# Reading the interface between a minibinder and YslB

## The target and its site

The target is YslB, an uncharacterized protein from Bacillus subtilis. Its site consists of two helical stretches and the short loop that joins them, and the binder is a minibinder of 63 residues. Every structure and binding outcome here is a computational prediction, and none comes from an experiment.

Target sequence: MKSKFEASIDNLKEIEMNAYAYELIREIVLPDMLGQDYSSMMYWAGKHLARKFPLESWEEFPAFFEEAGWGTLTNVSAKKQELEFELEGPIISNRLKHQKEPCFQLEAGFIAEQIQLMNDQIAESYEQVKKRADKVVLTVKWDMKDPV

Starting binder sequence: GPRVRSPEELRELYAEIRRDFEQRSPSESFPELIRRIVDRDVARGYASGDIYQIMVKVLFDLN

A model of the two together, with the target as the first chain:
Amino acid sequence: MKSKFEASIDNLKEIEMNAYAYELIREIVLPDMLGQDYSSMMYWAGKHLARKFPLESWEEFPAFFEEAGWGTLTNVSAKKQELEFELEGPIISNRLKHQKEPCFQLEAGFIAEQIQLMNDQIAESYEQVKKRADKVVLTVKWDMKDPV
Amino acid sequence: GPRVRSPEELRELYAEIRRDFEQRSPSESFPELIRRIVDRDVARGYASGDIYQIMVKVLFDLN
Repeated sequence: MKSKFEASIDNLKEIEMNAYAYELIREIVLPDMLGQDYSSMMYWAGKHLARKFPLESWEEFPAFFEEAGWGTLTNVSAKKQELEFELEGPIISNRLKHQKEPCFQLEAGFIAEQIQLMNDQIAESYEQVKKRADKVVLTVKWDMKDPV
Repeated sequence: GPRVRSPEELRELYAEIRRDFEQRSPSESFPELIRRIVDRDVARGYASGDIYQIMVKVLFDLN
């Protein structure tokens, strides 16, 4: 049984709101509050968030991303110690068009921590923004000899 | 190569960073405090990842 807070969050998945509300916090409030270290802090915040919402497999990442409003995530490569995803969608397109230095470190940190929790091995991830292709590539790598 | 820190060293860093946030002067903005902590502790030889991880943990613990 999930906690009362977690059950409350599940009910929110049926409520629609404007992407504007999310982007006000994500692209204005948080960057202004954290300053130059915003992207690095968001990476660790994403890892913290993953521990609150652990997933059972990476195949669940696309559904979580859709439910969280983070965009459409597609797995494009799966290797022994590496996964590669592409992130697309209207919010992604808008952020890439209008932000000088778009940041996807929250998503990167979330993915890294989920993989680390699943495999009990240190995992790190990084983003590669592809403005001309209107997408972001998220890559996660781990090492079988790097236990947590 | 990566610098390995003992659990005790990391606990001491946590305590210091927690005090930094608790004792922040009203005249120092949040971004200035964060930057000062990072600059100080990188100069002390801590890995930046450890510093950011600890700051995020402190912020969640204080709130």

On the target, D32, M33 and L34 end one helix, G35, Q36 and D37 form the loop, and S40, M41, W44, A45 and H48 line the next helix.

In the starting design, binder helix 2 lies against the loop region. Its F30 rests on target M33, its P31 on target M33, L34 and G35, and its I34 on target L34 and D37. Binder R35 touches target Q36 and forms a salt bridge with target D37. Binder helix 3 covers the rest of the site with Y52, Q53, M55, V56 and F60.

Each candidate is made from the baseline, the best design so far, and compared with it. All mutations are in the binder.

## Helix 2 and the target's loop

Candidate 1. Would P31→K, R35→Y and F60→H together be a gain or a loss for binding?

Result: A large predicted loss, so the starting design remains the baseline. The binder no longer has a reliable placement, which means its new contacts cannot be trusted. Tyrosine cannot reproduce the salt bridge from R35 to target D37, lysine brings a charge to where proline meets target M33 and L34, and histidine is a more polar partner than phenylalanine for target H48. Any of these could contribute.

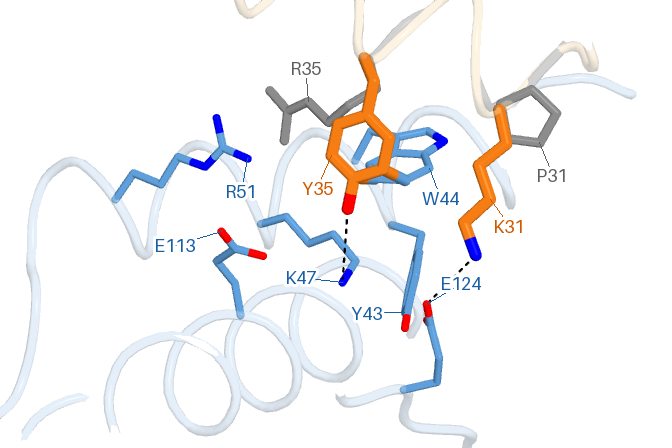
P31→K and R35→Y near target Y43, W44, K47 and R51, with the old binder laid onto the new pose, old side chains in gray, new ones in orange and target residues in blue. In every panel, a dashed line is a polar contact in that particular model; some don't hold up in repeat predictions, and the text doesn't count them.

Candidate 2. Should P31→A be a priority when choosing which binders to make?

Result: Yes, predicted binding rises, and this becomes the baseline. Proline lies against target M33, L34 and G35, whereas alanine makes a backbone-to-backbone hydrogen bond with target M33. Proline's ring leaves its backbone nitrogen with no hydrogen to donate. Alanine restores that hydrogen, and the end of a helix, where target M33 sits, often has free carbonyls to accept it. This is the likely source of the gain.

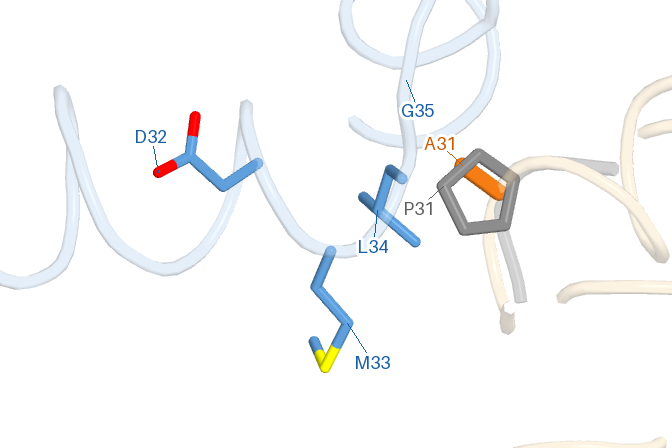
P31→A beside target D32, M33, L34 and G35.

Candidate 3. Do A31→Y, I34→H and V38→N make the binder bind better?

Result: No, it is predicted to bind far worse, and the baseline stands. No dependable pose emerges. In the baseline, A31 bonds to the target backbone, I34 rests on target L34 and D37, and V38 only grazes target D37. A bulky tyrosine may obstruct the backbone approach, and the other mutations replace hydrophobic side chains with polar ones, but their effects cannot be separated.

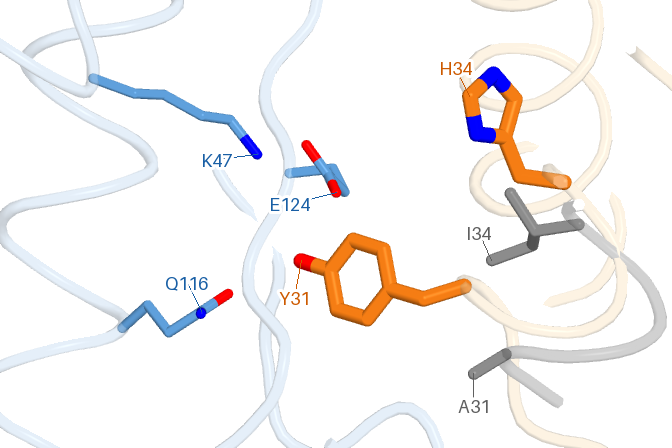
A31→Y and I34→H with target K47, Q116 and E124, the old binder laid onto the new pose.

## Helix 3 and the surface around target W44

Candidate 4. How does F60→T alter the interaction with the target?

Result: The modelled interaction is diminished, so F60 stays. Threonine still touches target H48. Elsewhere, binder I34 gains target M41 and binder V56 gains target H48, while binder F30 loses target M33. A small, polar side chain probably covers the histidine less well than an aromatic ring does, and the new contacts do not appear to compensate.

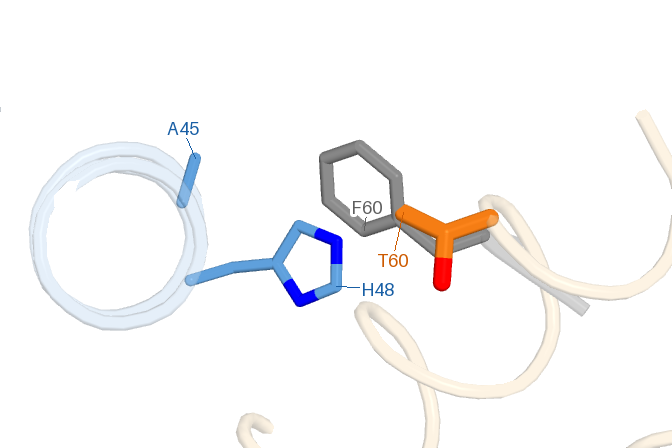
F60→T beside target A45 and H48.

Candidate 5. Do A31→P, Q53→D and V56→L leave affinity intact?

Result: Not quite. Predicted affinity drops slightly, and none is kept. D53 retains the contact with target W44 and adds a hydrogen bond to target H48 and a salt bridge with target R51. L56 reaches target A45 and H48 as well as M41 and W44.

Against that, P31 gives up the backbone hydrogen bond for its earlier packing, and binder M55 loses target M41. Binder K57 now touches target H48 but comes close to the like charge of target R51. These costs plausibly outweigh the added contacts.

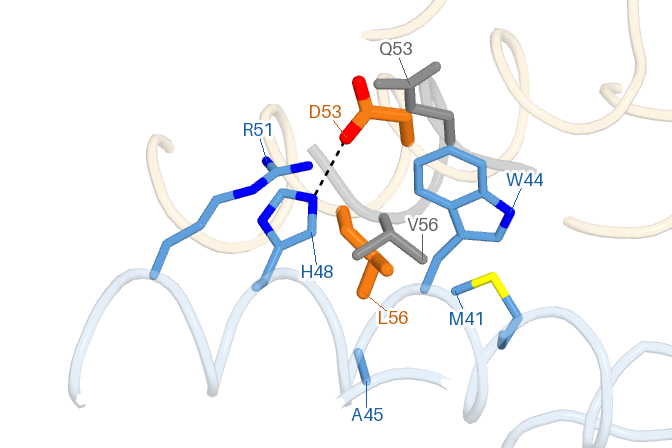
V56→L and Q53→D with target M41, W44, A45, H48 and R51.

Candidate 6. Would G49→E, M55→L and F60→H be a gain or a loss?

Result: A large loss in computed binding, leaving the baseline as it is. Beforehand, G49 just brushes target W44, M55 lies on target M41 and F60 on target H48. Afterwards, the binder's position is uncertain. F60→H also appears in candidate 1, which makes it a suspect, although neither candidate isolates it.

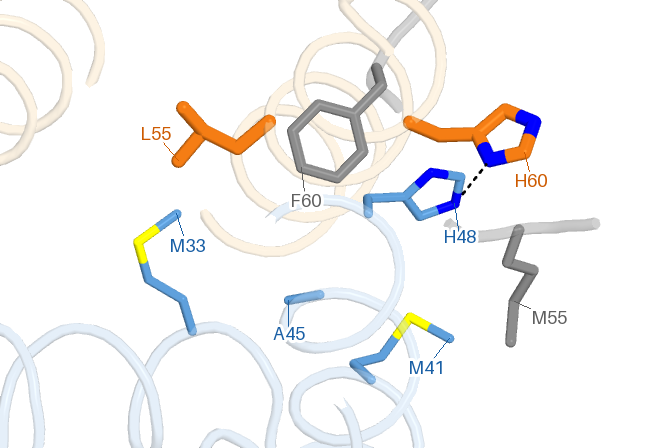
F60→H and M55→L with target M33, M41, A45 and H48.

Candidate 7. Does M55→W deserve priority among binders to make?

Result: Not particularly. Predicted binding is about the same, and M55 stays. Tryptophan rests on target M41 just as methionine does, while binder L62 replaces F60 against target H48. Position 55 seems to have room for a larger hydrophobic side chain without profiting from it.

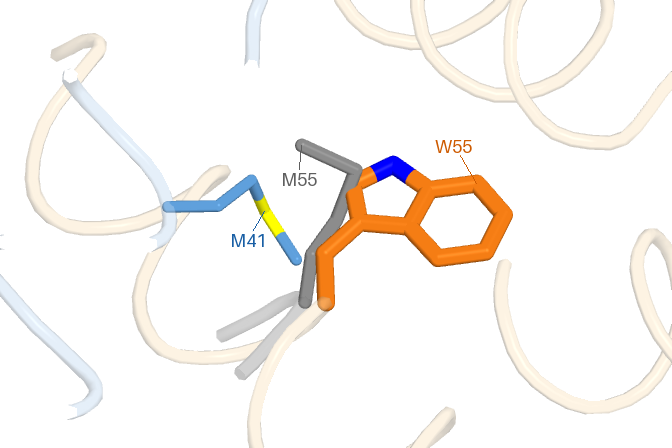
M55→W beside target M41.

Candidate 8. Does F60→S improve binding?

Result: No, the binder is expected to bind far worse, and the mutation is dropped. Phenylalanine lies against target H48, but with serine the complex has no trustworthy arrangement. Serine offers even less nonpolar surface than threonine, which may explain why it fares worse than candidate 4.

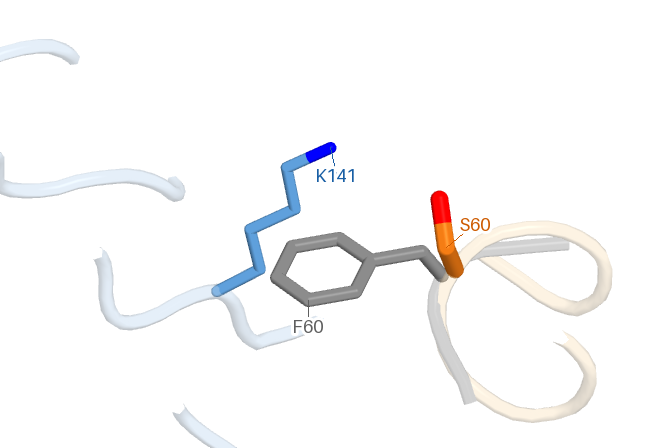
F60→S with target K141, the old binder laid onto the new pose.

Candidate 9. What does F60→N do to the interaction?

Result: The predicted interaction is greatly diminished, and F60 again stays. The ring that meets target H48 is gone, and the binder cannot be placed with confidence. Asparagine is larger than serine but strongly polar. Together, the threonine, serine and asparagine variants suggest that this position needs nonpolar surface, a reading that also fits both histidine candidates.

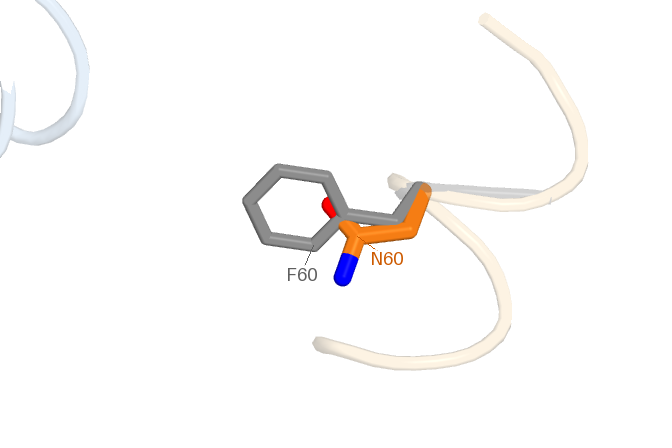
F60→N, the old binder laid onto the new pose, with no target residue close enough to draw.

Candidate 10. Does Y52→L preserve affinity?

Result: No, computed affinity drops sharply, so Y52 is retained. The tyrosine hydrogen-bonds to target D37 and nestles against target D37, S40, M41 and W44, spanning the loop and the helix. With leucine there is no convincing pose. Hydrophobicity alone seems insufficient here, though this mutation cannot distinguish the value of the ring from that of its hydroxyl.

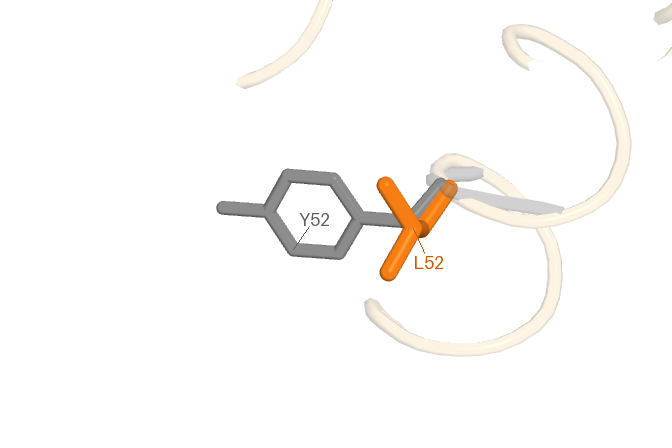
Y52→L, the old binder laid onto the new pose, with no target residue within drawing range.

Candidate 11. Would Q53→E be a gain or a loss?

Result: A slight predicted gain, and E53 joins A31 in the baseline. Glutamine and glutamate are similar in shape and both lie on target W44, so the contacts do not explain the difference. The negative charge may suit nearby target R51, as the aspartate in candidate 5 suggests, but no salt bridge is seen here.

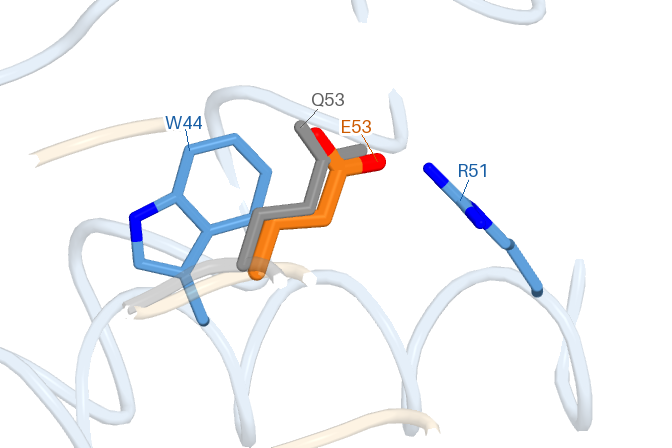
Q53→E with target W44 and R51.

Candidate 12. Should V56→R be prioritized?

Result: No, predicted binding falls steeply, and V56 stays. Valine sits against target M41 and W44, whereas the arginine variant has no well-defined placement. A long, charged side chain is probably hard to bury on this hydrophobic patch. Leucine, in candidate 5, does fit there.

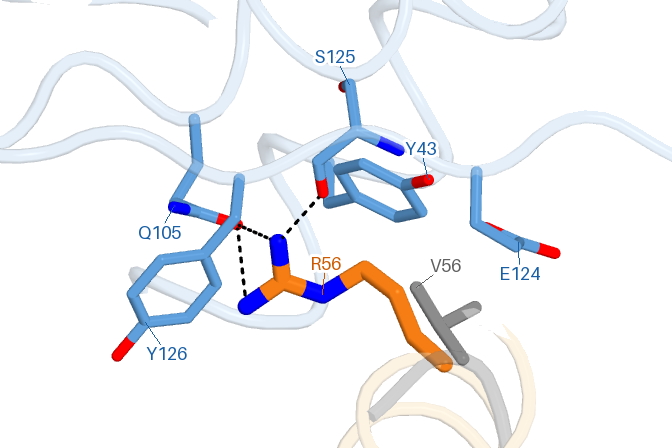
V56→R with target Y43, Q105, E124, S125 and Y126, the old binder laid onto the new pose.

## The rim of the interface and the binder's loops

Candidate 13. Do S6→T, F30→L and G49→D make the binder bind better?

Result: Yes, predicted binding goes up, and all three enter the baseline. Position 6, in a loop, has no lasting contact before or after. L30 takes over phenylalanine's contact with target M33, and D49 leans on target W44, which glycine hardly reaches. Binder I34 also gains target M41. Fuller packing at position 49 or a better seating of helix 2 could be responsible, but no single mutation can be credited.

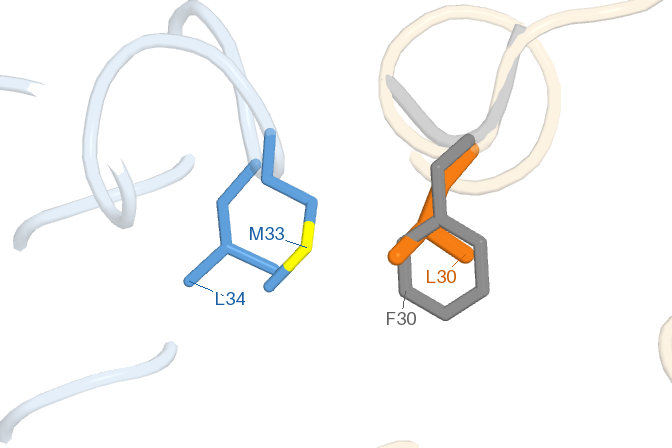
F30→L beside target M33 and L34.

Candidate 14. How does S25→D change the interaction?

Result: It leaves the modelled interaction essentially unaltered and is not carried forward. Neither serine nor aspartate at this loop position engages the target steadily, so the added charge presumably has little to act on.

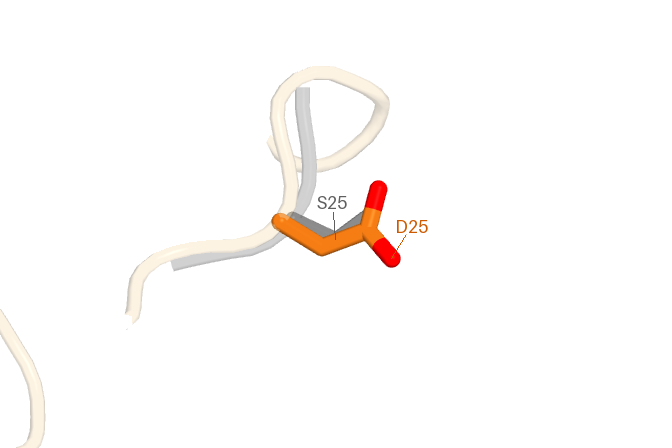
S25→D, with no target residue near enough to show.

Candidate 15. Does T6→S leave affinity intact?

Result: Yes, predicted affinity is about the same, and the baseline keeps T6. Neither side chain holds a contact with the target, although binder L30 loses its touch on target M33. Because this reverses one mutation of candidate 13, that gain probably comes from F30→L, G49→D or both.

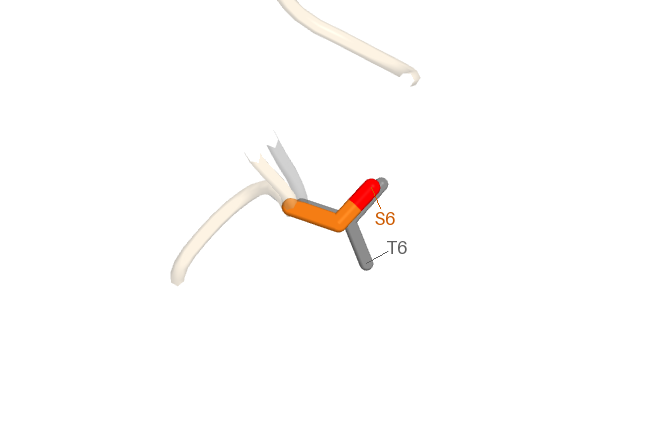
T6→S, with no target residue close enough to draw.

Candidate 16. Would R24→A, G45→E and K57→E be a gain or a loss?

Result: Neither, by prediction, and the baseline is unchanged. Positions 24 and 45 are in loops and 57 is in helix 3, all without persistent target contacts before or after. Binder F60 picks up target K52, while binder L30 loses target M33. The binder becomes considerably more negative, so overall negative charge does not appear to help by itself.

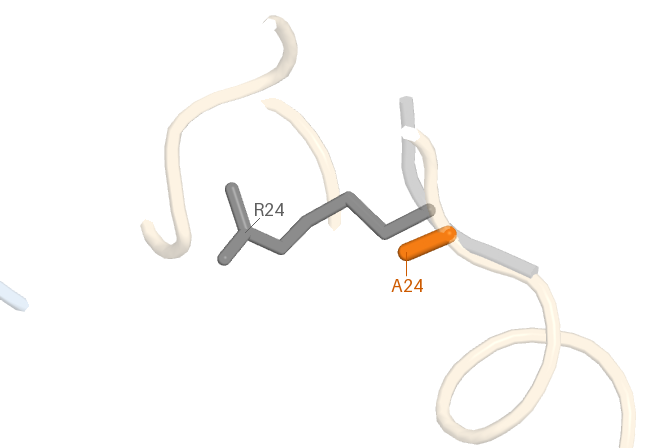
R24→A, with no target residue within drawing range.

## The backbone contact at target M33

Candidate 17. Should a binder with A31→P, Y46→F and D49→G be prioritized?

Result: No, predicted binding falls, and the mutations are set aside. Baseline A31 hydrogen-bonds to the backbone of target M33 and touches target L34. Proline lies against target M33, L34 and G35 without that bond. Glycine at 49 gives up most of the contact with target W44, and loop position 46 has no steady contact either way. The two reversions are the likely causes, in unknown shares.

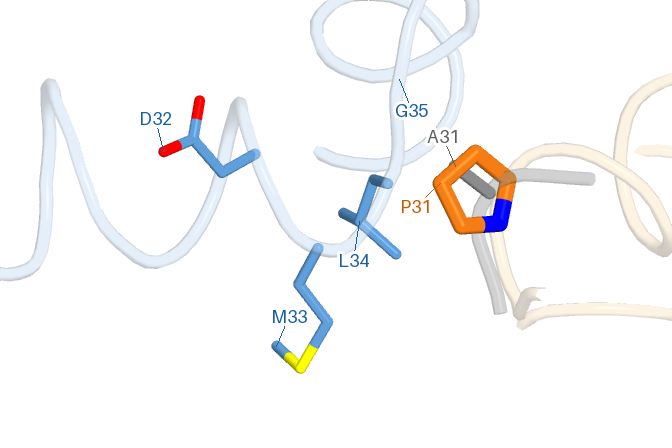
A31→P beside target D32, M33, L34 and G35.

Candidate 18. Do E12→A, S29→T and A31→S improve binding?

Result: No, computed binding stays about the same, and the baseline holds. Position 12 in helix 1 and position 29 in a loop have no stable target contact in either form. Serine at 31 keeps both the backbone bond to target M33 and the contact with target L34, although binder I34 loses target L34. This supports the idea that position 31 needs a small residue with a free backbone NH.

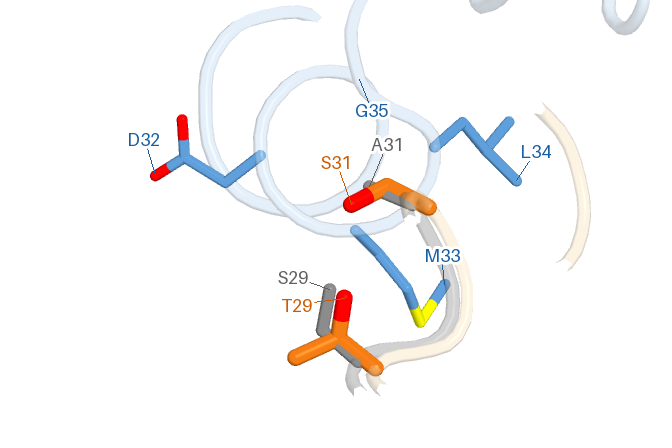
A31→S and S29→T with target D32, M33, L34 and G35.

## The whole interface

The best design overall is candidate 13, which carries S6→T, F30→L, P31→A, G49→D and Q53→E. It is predicted to bind far better than the starting design, and its modelled interface is of moderate confidence.

Final binder sequence: GPRVRTPEELRELYAEIRRDFEQRSPSESLAELIRRIVDRDVARGYASDDIYEIMVKVLFDLN

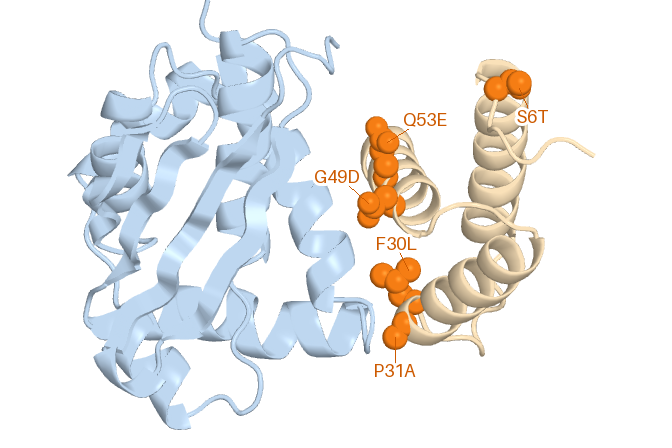
The final complex, with the target in pale blue, the binder in pale orange and the side chains that differ from the start as orange spheres.

At the target's loop, the predictions favor a small residue at binder position 31, alanine or serine, whose backbone can bond to target M33. The best design also retains hydrophobic I34 against target L34, D37 and M41, and positive R35 paired with target D37, though neither is tested alone. Leucine or phenylalanine at binder position 30 can rest on target M33.

Along helix 3, the predictions favor tyrosine at 52, a compact hydrophobic residue at 56 and phenylalanine at 60, which together cover the target from D37 through M41 and W44 to H48. Binder position 55 accepts methionine or tryptophan. Beside target W44, glutamate at binder position 53 is slightly preferred to glutamine, and aspartate at 49 is favored in combination with leucine at 30.

The predictions argue against proline at binder position 31, leucine at 52, arginine at 56 and small polar residues at 60. Mutations at positions with no steady target contact offer little predicted benefit.